# Tuning a nanobody against a clostridial DUF2185 protein

The starting design was a nanobody modelled with its CDR1 and CDR3 loops resting on the strands and adjoining loops of a DUF2185 domain-containing protein from Clostridia. Nothing here was measured: both the structures and the binding effects were computed.

Target sequence: MKMNFFTALSRRKNDCTNFPFSDKPNTACFTCSHVLEEHKPILYVSHDEDGYWSFLCGGSHTEKEMRLVALSEILDIDGSMADLAGLDYGQYAEAEDEKGNWVVGRE

Starting nanobody: QLQLVESGGGLVQAGGSMRLSCAASGFTGIGAMGWHRQAPGKQRELVAKISSGGADYDDSVKGRFTISRDNTKNTVYLQMNSLKVEDTAVYYCAADFSNPRYGIRYWGQGTQVTVSS

Here is the predicted structure of the unmutated complex.
């Protein structure tokens, strides 16, 4: 059961660039064809131990469904992703729907 | 989207040198870049790869080839010295984006290197 708490996350402040992530806007990150091409909502976000970000739909994925985009393109698709910019290395967040009720975990 | 453009190939005499370049455009944060080659009738094989952890080389090219990367130009280079006829192949640039769960590799179109005796 998902909780409505989002208290474990802290936002990172931009260095006067107004970009919400510490990564540069043209940093490559993972998404899926369901988000990018079928316009399904982003419901899973991870910041892996090597520093890559992933922004995926809530379903299952094969490698053929994976896509790379710039981090700034993710914000163009869903500006609320700025709220998750504080995920630390090795953290992930999941939501059941678009209401923004994220549950944070570690791998 | 990422694009990889190789240049620098051509004809060279055995014992000679050649430098290949591969310019990447579109993204930053490329984890590793490298060179693979495919000789006629052979499978594509790794030649050299460079990442934050350093450079790795196939045994057949160690001491003769040097891979380097200019992050300001988003470009990888392969300096090939003491070339042998056996080095004749199409050379492909590769860029790898991978984490523990996912990997995506992009390939260039290839550039021909021909070493004549």
């Amino acid at each position: 059961m998902k909780m409505n708490f989002f208290t474990a996350l802290s936002r990172r402040k931009n260095d006067c660039t107004n970009f919400p992530f510490s990564d540069k806007p043209n940093t490559a990150c993972f998404t899926c064809s369901h988000v990018l091409e079928e316009h399904k909502p982003i419901l899973y976000v991870s910041h892996d131990e090597d520093g890559y970000w992933s922004f995926l739909c809530g379903g299952s994925h094969t490698e053929k469904e994976m896509r790379l985009v710039a981090l700034s393109e993710i914000l163009d698709i869903d500006g609320s992703m700025a709220d998750l910019a504080g995920l630390d290395y090795g953290q992930y967040a999941e939501a059941e729907d678009e209401k923004g009720n994220w549950v944070v975990g570690r791998e | 989207q990422l694009q990889l453009v190789e240049s620098g190939g051509g004809l060279v005499q055995a014992g000679g040198s050649m430098r290949l370049s591969c310019a990447a455009s579109g993204f930053t944060g490329i984890g590793a870049m490298g060179w693979h080659r495919q000789a006629p009738g052979k499978q594509r094989e790794l030649v050299a790869k460079i990442s934050s952890g350093g450079a790795d080389y196939d045994d057949s090219v160690k001491g003769r080839f040097t891979i380097s990367r200019d992050n300001t130009k988003n470009t990888v280079y392969l300096q090939m010295n003491s070339l042998k006829v056996e080095d004749t192949a199409v050379y492909y640039c590769a860029a790898d984006f991978s984490n523990p769960r996912y990997g995506i590799r992009y390939w260039g179109q290839g550039t021909q290197v021909t070493v004549s005796s």

Numbering is sequential along each chain and follows no antibody scheme. In CDR1, Phe27 lay against target Ala28, Leu68, Val69 and Ala70. Binder Thr28 paired backbone to backbone with target Asn26 and Ala28, while the backbones of binder Gly29 and Gly31 hydrogen-bonded to target Tyr52.

In CDR3, Phe97, Tyr102, Ile104 and Tyr106 covered a largely hydrophobic patch including target Phe30, Tyr52, Met66 and Leu68. Binder Asn99 touched target Asp48, and binder Arg101 formed a salt bridge with target Glu107.

Each binder mutant was built on, and compared with, the best design so far, called the working design.

## 1. T28Y

T28Y was predicted to be tolerated, but brought no gain and was not kept. Tyrosine preserved the backbone hydrogen bonds to target Asn26 and Ala28 and added packing against Lys24 and Asn26. Covering this polar stretch apparently counted for little.

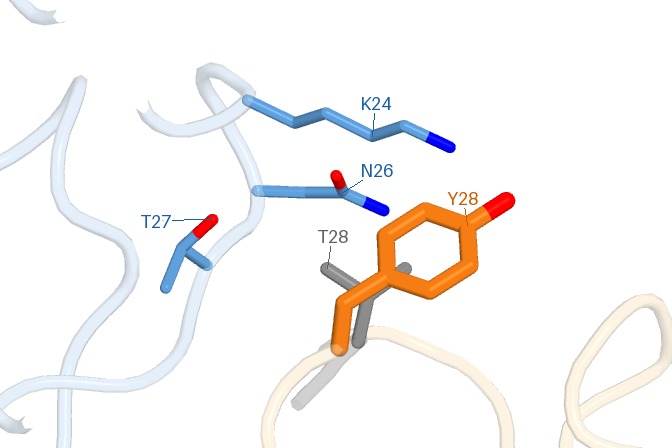
T28Y beside target Lys24, Asn26 and Thr27, with the old side chain gray, the new one orange and target residues blue. Here and below, any dashes link polar atoms that lie close in one sampled model; some don't hold up in repeat predictions, and the text doesn't count them.

## 2. T28H

T28H gave a poorer predicted binder, so threonine stayed. The mutant could not be placed reliably, leaving the fate of the backbone pairing unknown. Bulk alone seems an unlikely cause, since the larger tyrosine had fitted.

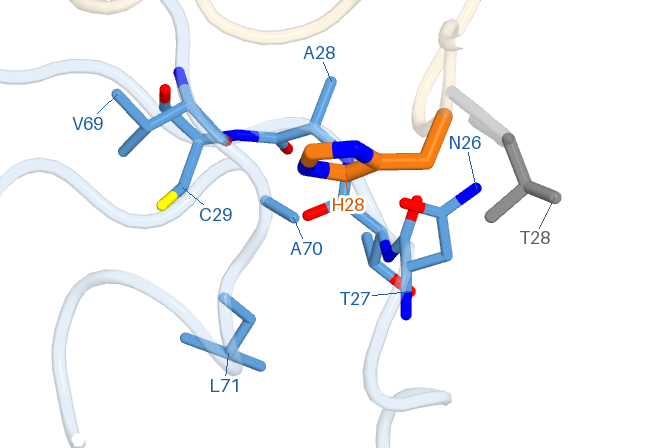
T28H laid onto the working design's pose, near target Asn26, Thr27 and Ala28.

## 3. N99T

Predicted affinity increased with N99T, which entered the working design. This CDR3 position exchanged its contact with target Asp48 for packing against Phe30. Threonine's methyl group plausibly suited that aromatic surface better than a polar amide did.

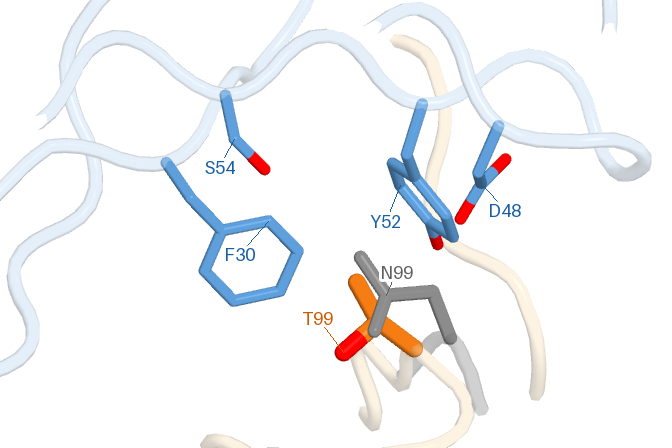
N99T with target Phe30, Asp48, Tyr52 and Ser54.

## 4. T28D

T28D left predicted affinity about level and was not adopted. The backbone pairing survived, while a hydrogen bond to target Thr27 gave way to packing against Asn26. Binder Gly26 also gained a backbone hydrogen bond to target Asn26, and binder Thr99 reached target Tyr52. As with tyrosine, the preserved main-chain bonds seemed to matter more than the surrounding contacts.

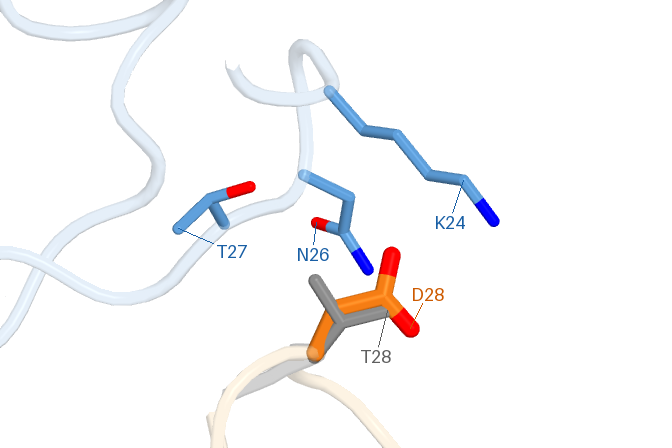
T28D next to target Lys24, Asn26 and Thr27.

## 5. F27L and R101F

Together, F27L and R101F were expected to enhance affinity, and both were carried forward. Binder Leu27 still met target Ala28, Leu68 and Ala70, though no longer Val69. At binder position 101, arginine by now had no stable partner, and phenylalanine found none either. Leucine may have fitted the nonpolar surface more comfortably, but neither mutation can be credited separately.

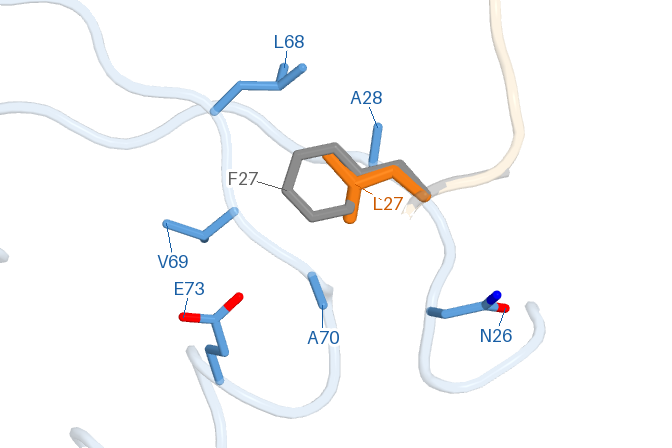
F27L among target Ala28, Leu68, Val69 and Ala70.

## 6. L27F and T99N

The double reversion L27F and T99N was predicted to be severely damaging and was discarded. Binder Phe27 regained target Val69, and binder Asn99 still touched target Phe30, so lost contacts did not explain the drop. The result supported leucine and threonine as a pair, perhaps for their quality of fit, without showing which mattered more.

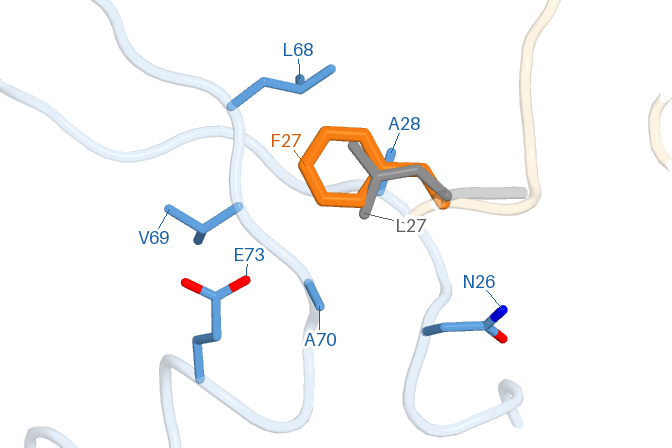
L27F with target Ala28, Leu68, Val69 and Ala70.

## 7. I104W

I104W sharply decreased predicted affinity, and isoleucine was retained. Tryptophan kept this CDR3 position's contacts with target Phe30, Met66 and Arg67 and added Leu68. The broad, rigid indole may have strained the neighbouring packing even while touching more of the target.

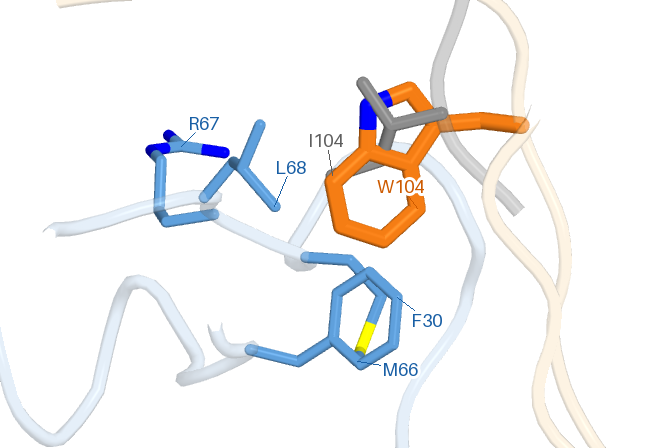
I104W against target Phe30, Met66, Arg67 and Leu68.

## 8. T28K and T99R

Combining T28K with T99R produced a far poorer predicted binder, which was dropped. The threonines had supplied the CDR1 backbone pairing and a contact with target Phe30, and the mutant had no dependable pose. Long, positively charged side chains may have suited these sites badly, although either mutation could have been responsible.

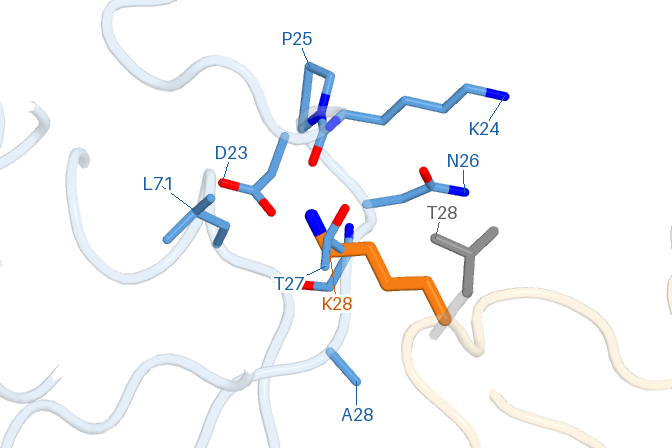
T28K overlaid on the working design's pose, near target Lys24, Asn26 and Ala28.

## 9. D96S

D96S was predicted to destabilize the complex greatly and was rejected. Binder Asp96 had only grazed target Tyr52, and the mutant's placement was uncertain, so the contacts offered no explanation. One possibility is that aspartate helped hold CDR3 in shape.

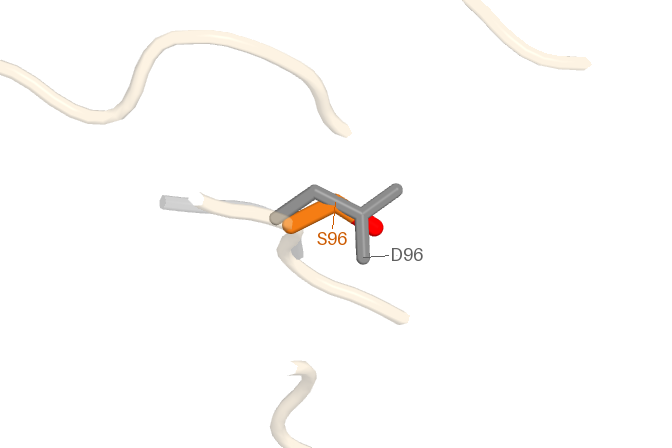
D96S, with no target residue near enough to be drawn.

## 10. F97N

A large loss of predicted affinity followed F97N, so phenylalanine remained. Its ring had sat among target Ala28, Phe30, Tyr52 and Leu68. No trustworthy pose emerged for the mutant, but a small polar amide would probably replace little of that hydrophobic packing.

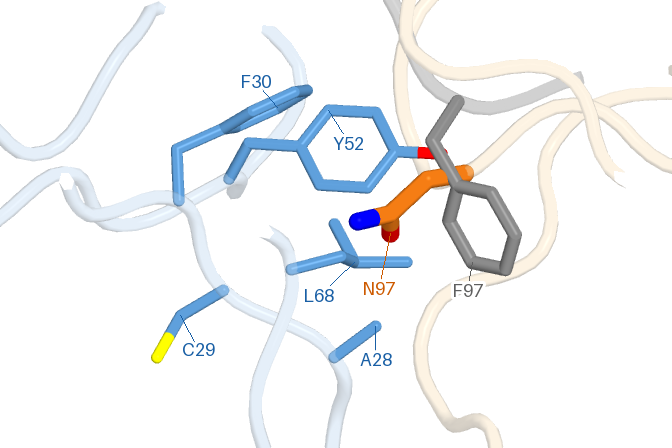
F97N laid onto the working design's pose, among target Ala28, Phe30, Tyr52 and Leu68.

## 11. G26T and S98M

G26T with S98M was expected to reduce affinity steeply, and neither was kept. Binder Gly26 had only brushed target Asn26, and binder Ser98 lay at the fringe of target Phe30 and Tyr52. Larger residues might have distorted either loop, but with paired mutations and no reliable pose, the cause stayed open.

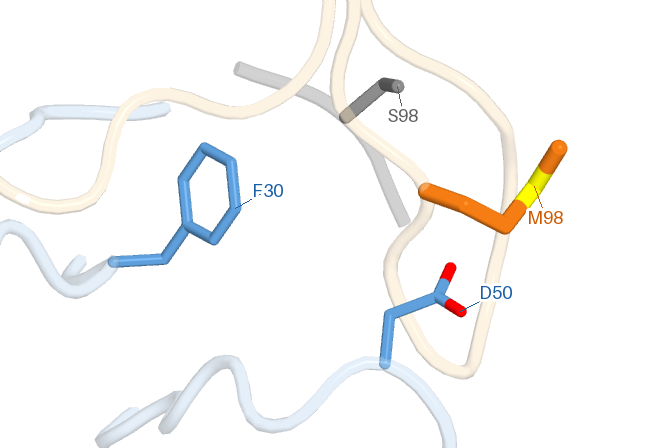
S98M near target Phe30 and Asp50.

## 12. I104P

I104P was predicted to be highly damaging and was set aside. Isoleucine had rested against target Phe30, Met66 and Arg67, whereas the mutant's position was unresolved. Proline restricts the backbone and removes its amide hydrogen, which may have reshaped CDR3. Taken with I104W, this suggested that the site needed a particular shape as well as nonpolar character.

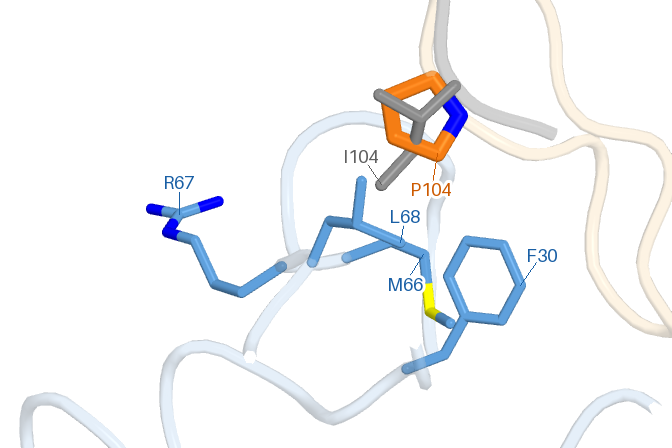
I104P beside target Phe30, Met66, Arg67 and Leu68.

## 13. G29I

G29I was predicted to be advantageous and joined the working design. Glycine's backbone hydrogen bond to target Tyr52 disappeared, and isoleucine hardly reached that residue. However, neighbouring binder Ile30 gained its own backbone bond to Tyr52 and settled against target Thr27 and Gly51. The benefit therefore probably came indirectly, through a rearrangement of CDR1.

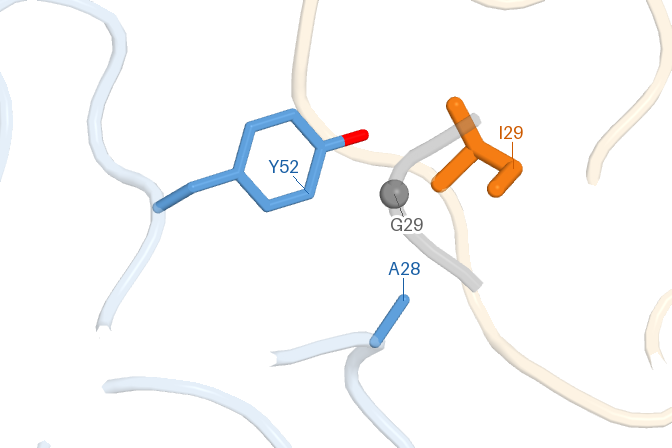
G29I with target Ala28 and Tyr52.

## 14. T28H and F97V

The mutant carrying T28H and F97V was a much poorer predicted binder and went no further. Histidine kept threonine's contacts, but valine held only target Phe30 and Tyr52, losing Ala28 and Leu68. Binder Leu27, Thr99 and Tyr106 also lost touch with target Val69, Met66 and Leu68, respectively. Removing the ring plausibly loosened the patch, though T28H had been unfavorable alone and may have contributed.

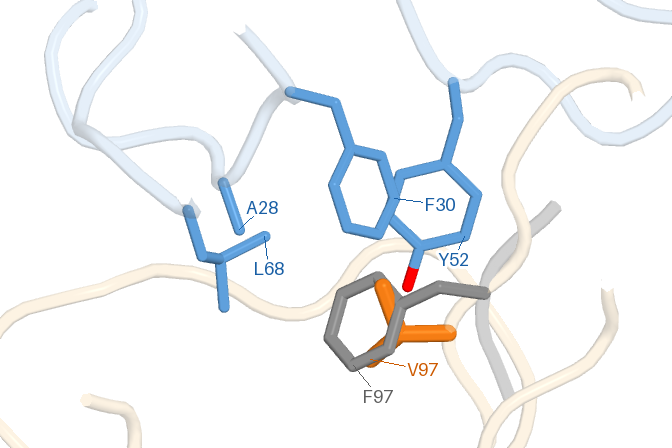
F97V among target Ala28, Phe30, Tyr52 and Leu68.

## 15. Y102W

Y102W was predicted to stabilize the complex and was adopted. Tyrosine had lain along target His61, Thr62 and Glu63, hydrogen-bonding to the His61 backbone. Tryptophan gave up that bond, kept the packing and extended it to Met66, while binder Phe97 lost contact with target Ala28. The larger aromatic surface apparently outweighed those losses.

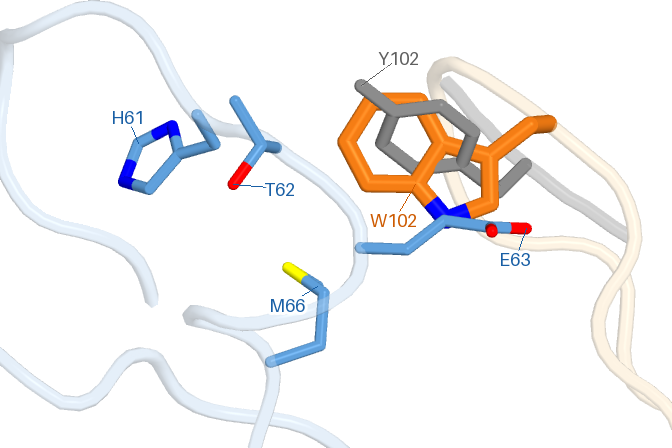
Y102W alongside target His61, Thr62, Glu63 and Met66.

## 16. F97P

Predicted affinity decreased heavily with F97P, leaving the working design unchanged. Proline still touched target Tyr52 and Leu68 but lost Phe30. Backbone hydrogen bonds from binder Gly26 and Ser98 to target Asn26 and Asp50, respectively, also disappeared, as did binder Thr99's contact with target Met66. A new hydrogen bond between binder Thr28 and target Asn26 did not compensate. As with the other substitutions here, losing the aromatic ring was a likely cause.

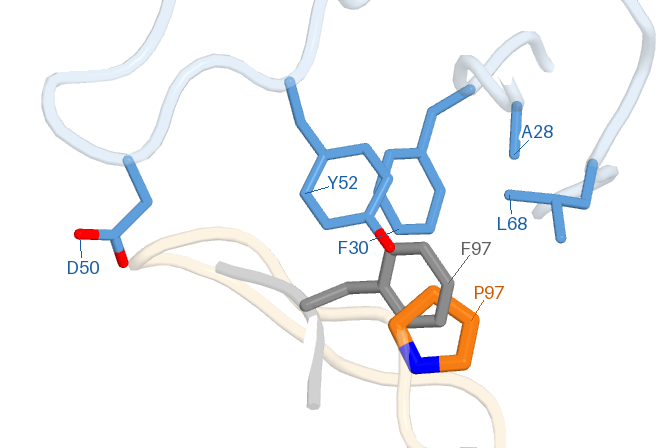
F97P with target Phe30, Asp50, Tyr52 and Leu68.

## The final design and what this target wants

The best design combined F27L, G29I, N99T, R101F and Y102W. It was a far better predicted binder than the starting nanobody, with a confidently modelled interface.

Final nanobody: QLQLVESGGGLVQAGGSMRLSCAASGLTIIGAMGWHRQAPGKQRELVAKISSGGADYDDSVKGRFTISRDNTKNTVYLQMNSLKVEDTAVYYCAADFSTPFWGIRYWGQGTQVTVSS

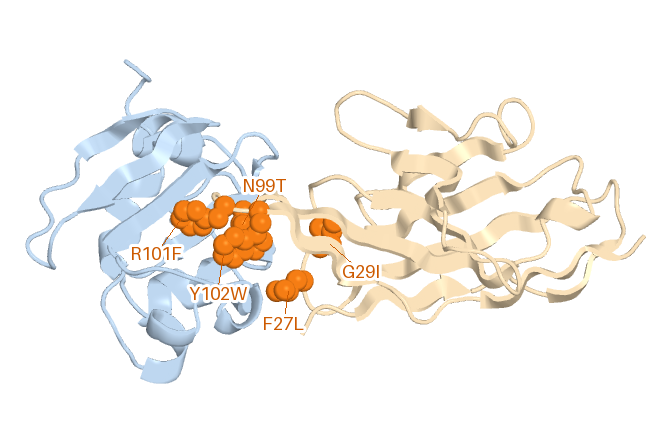
The final complex, with the target pale blue, the binder pale orange and side chains that differ from the start as orange spheres.

In CDR3, the predictions favor well-fitted hydrophobic cover over target Phe30, Tyr52, Met66 and Leu68. On the binder, that means an aromatic ring at 97 and compact, branched side chains at 99 and 104, with Tyr106 also covering target Leu68. Tryptophan is favored at binder position 102, along target His61 to Glu63 and Met66. Binder Pro100 finished against target Tyr44 and Ser54, and binder Phe101 against target Leu56, although neither contribution was isolated.

In CDR1, they favor backbone hydrogen bonds from binder position 28 to target Asn26 and Ala28, and from binder Ile30 and Gly31 to target Tyr52. Threonine, tyrosine and aspartate all served at binder position 28. Isoleucine is preferred to glycine at 29, and leucine probably to phenylalanine at 27.

The predictions argue against replacing binder Asp96 or Phe97, placing histidine at 28, or putting tryptophan or proline at 104. They also disfavor positive charges at 28 and 99 and larger residues at 26 and 98, although those changes were tested only in pairs.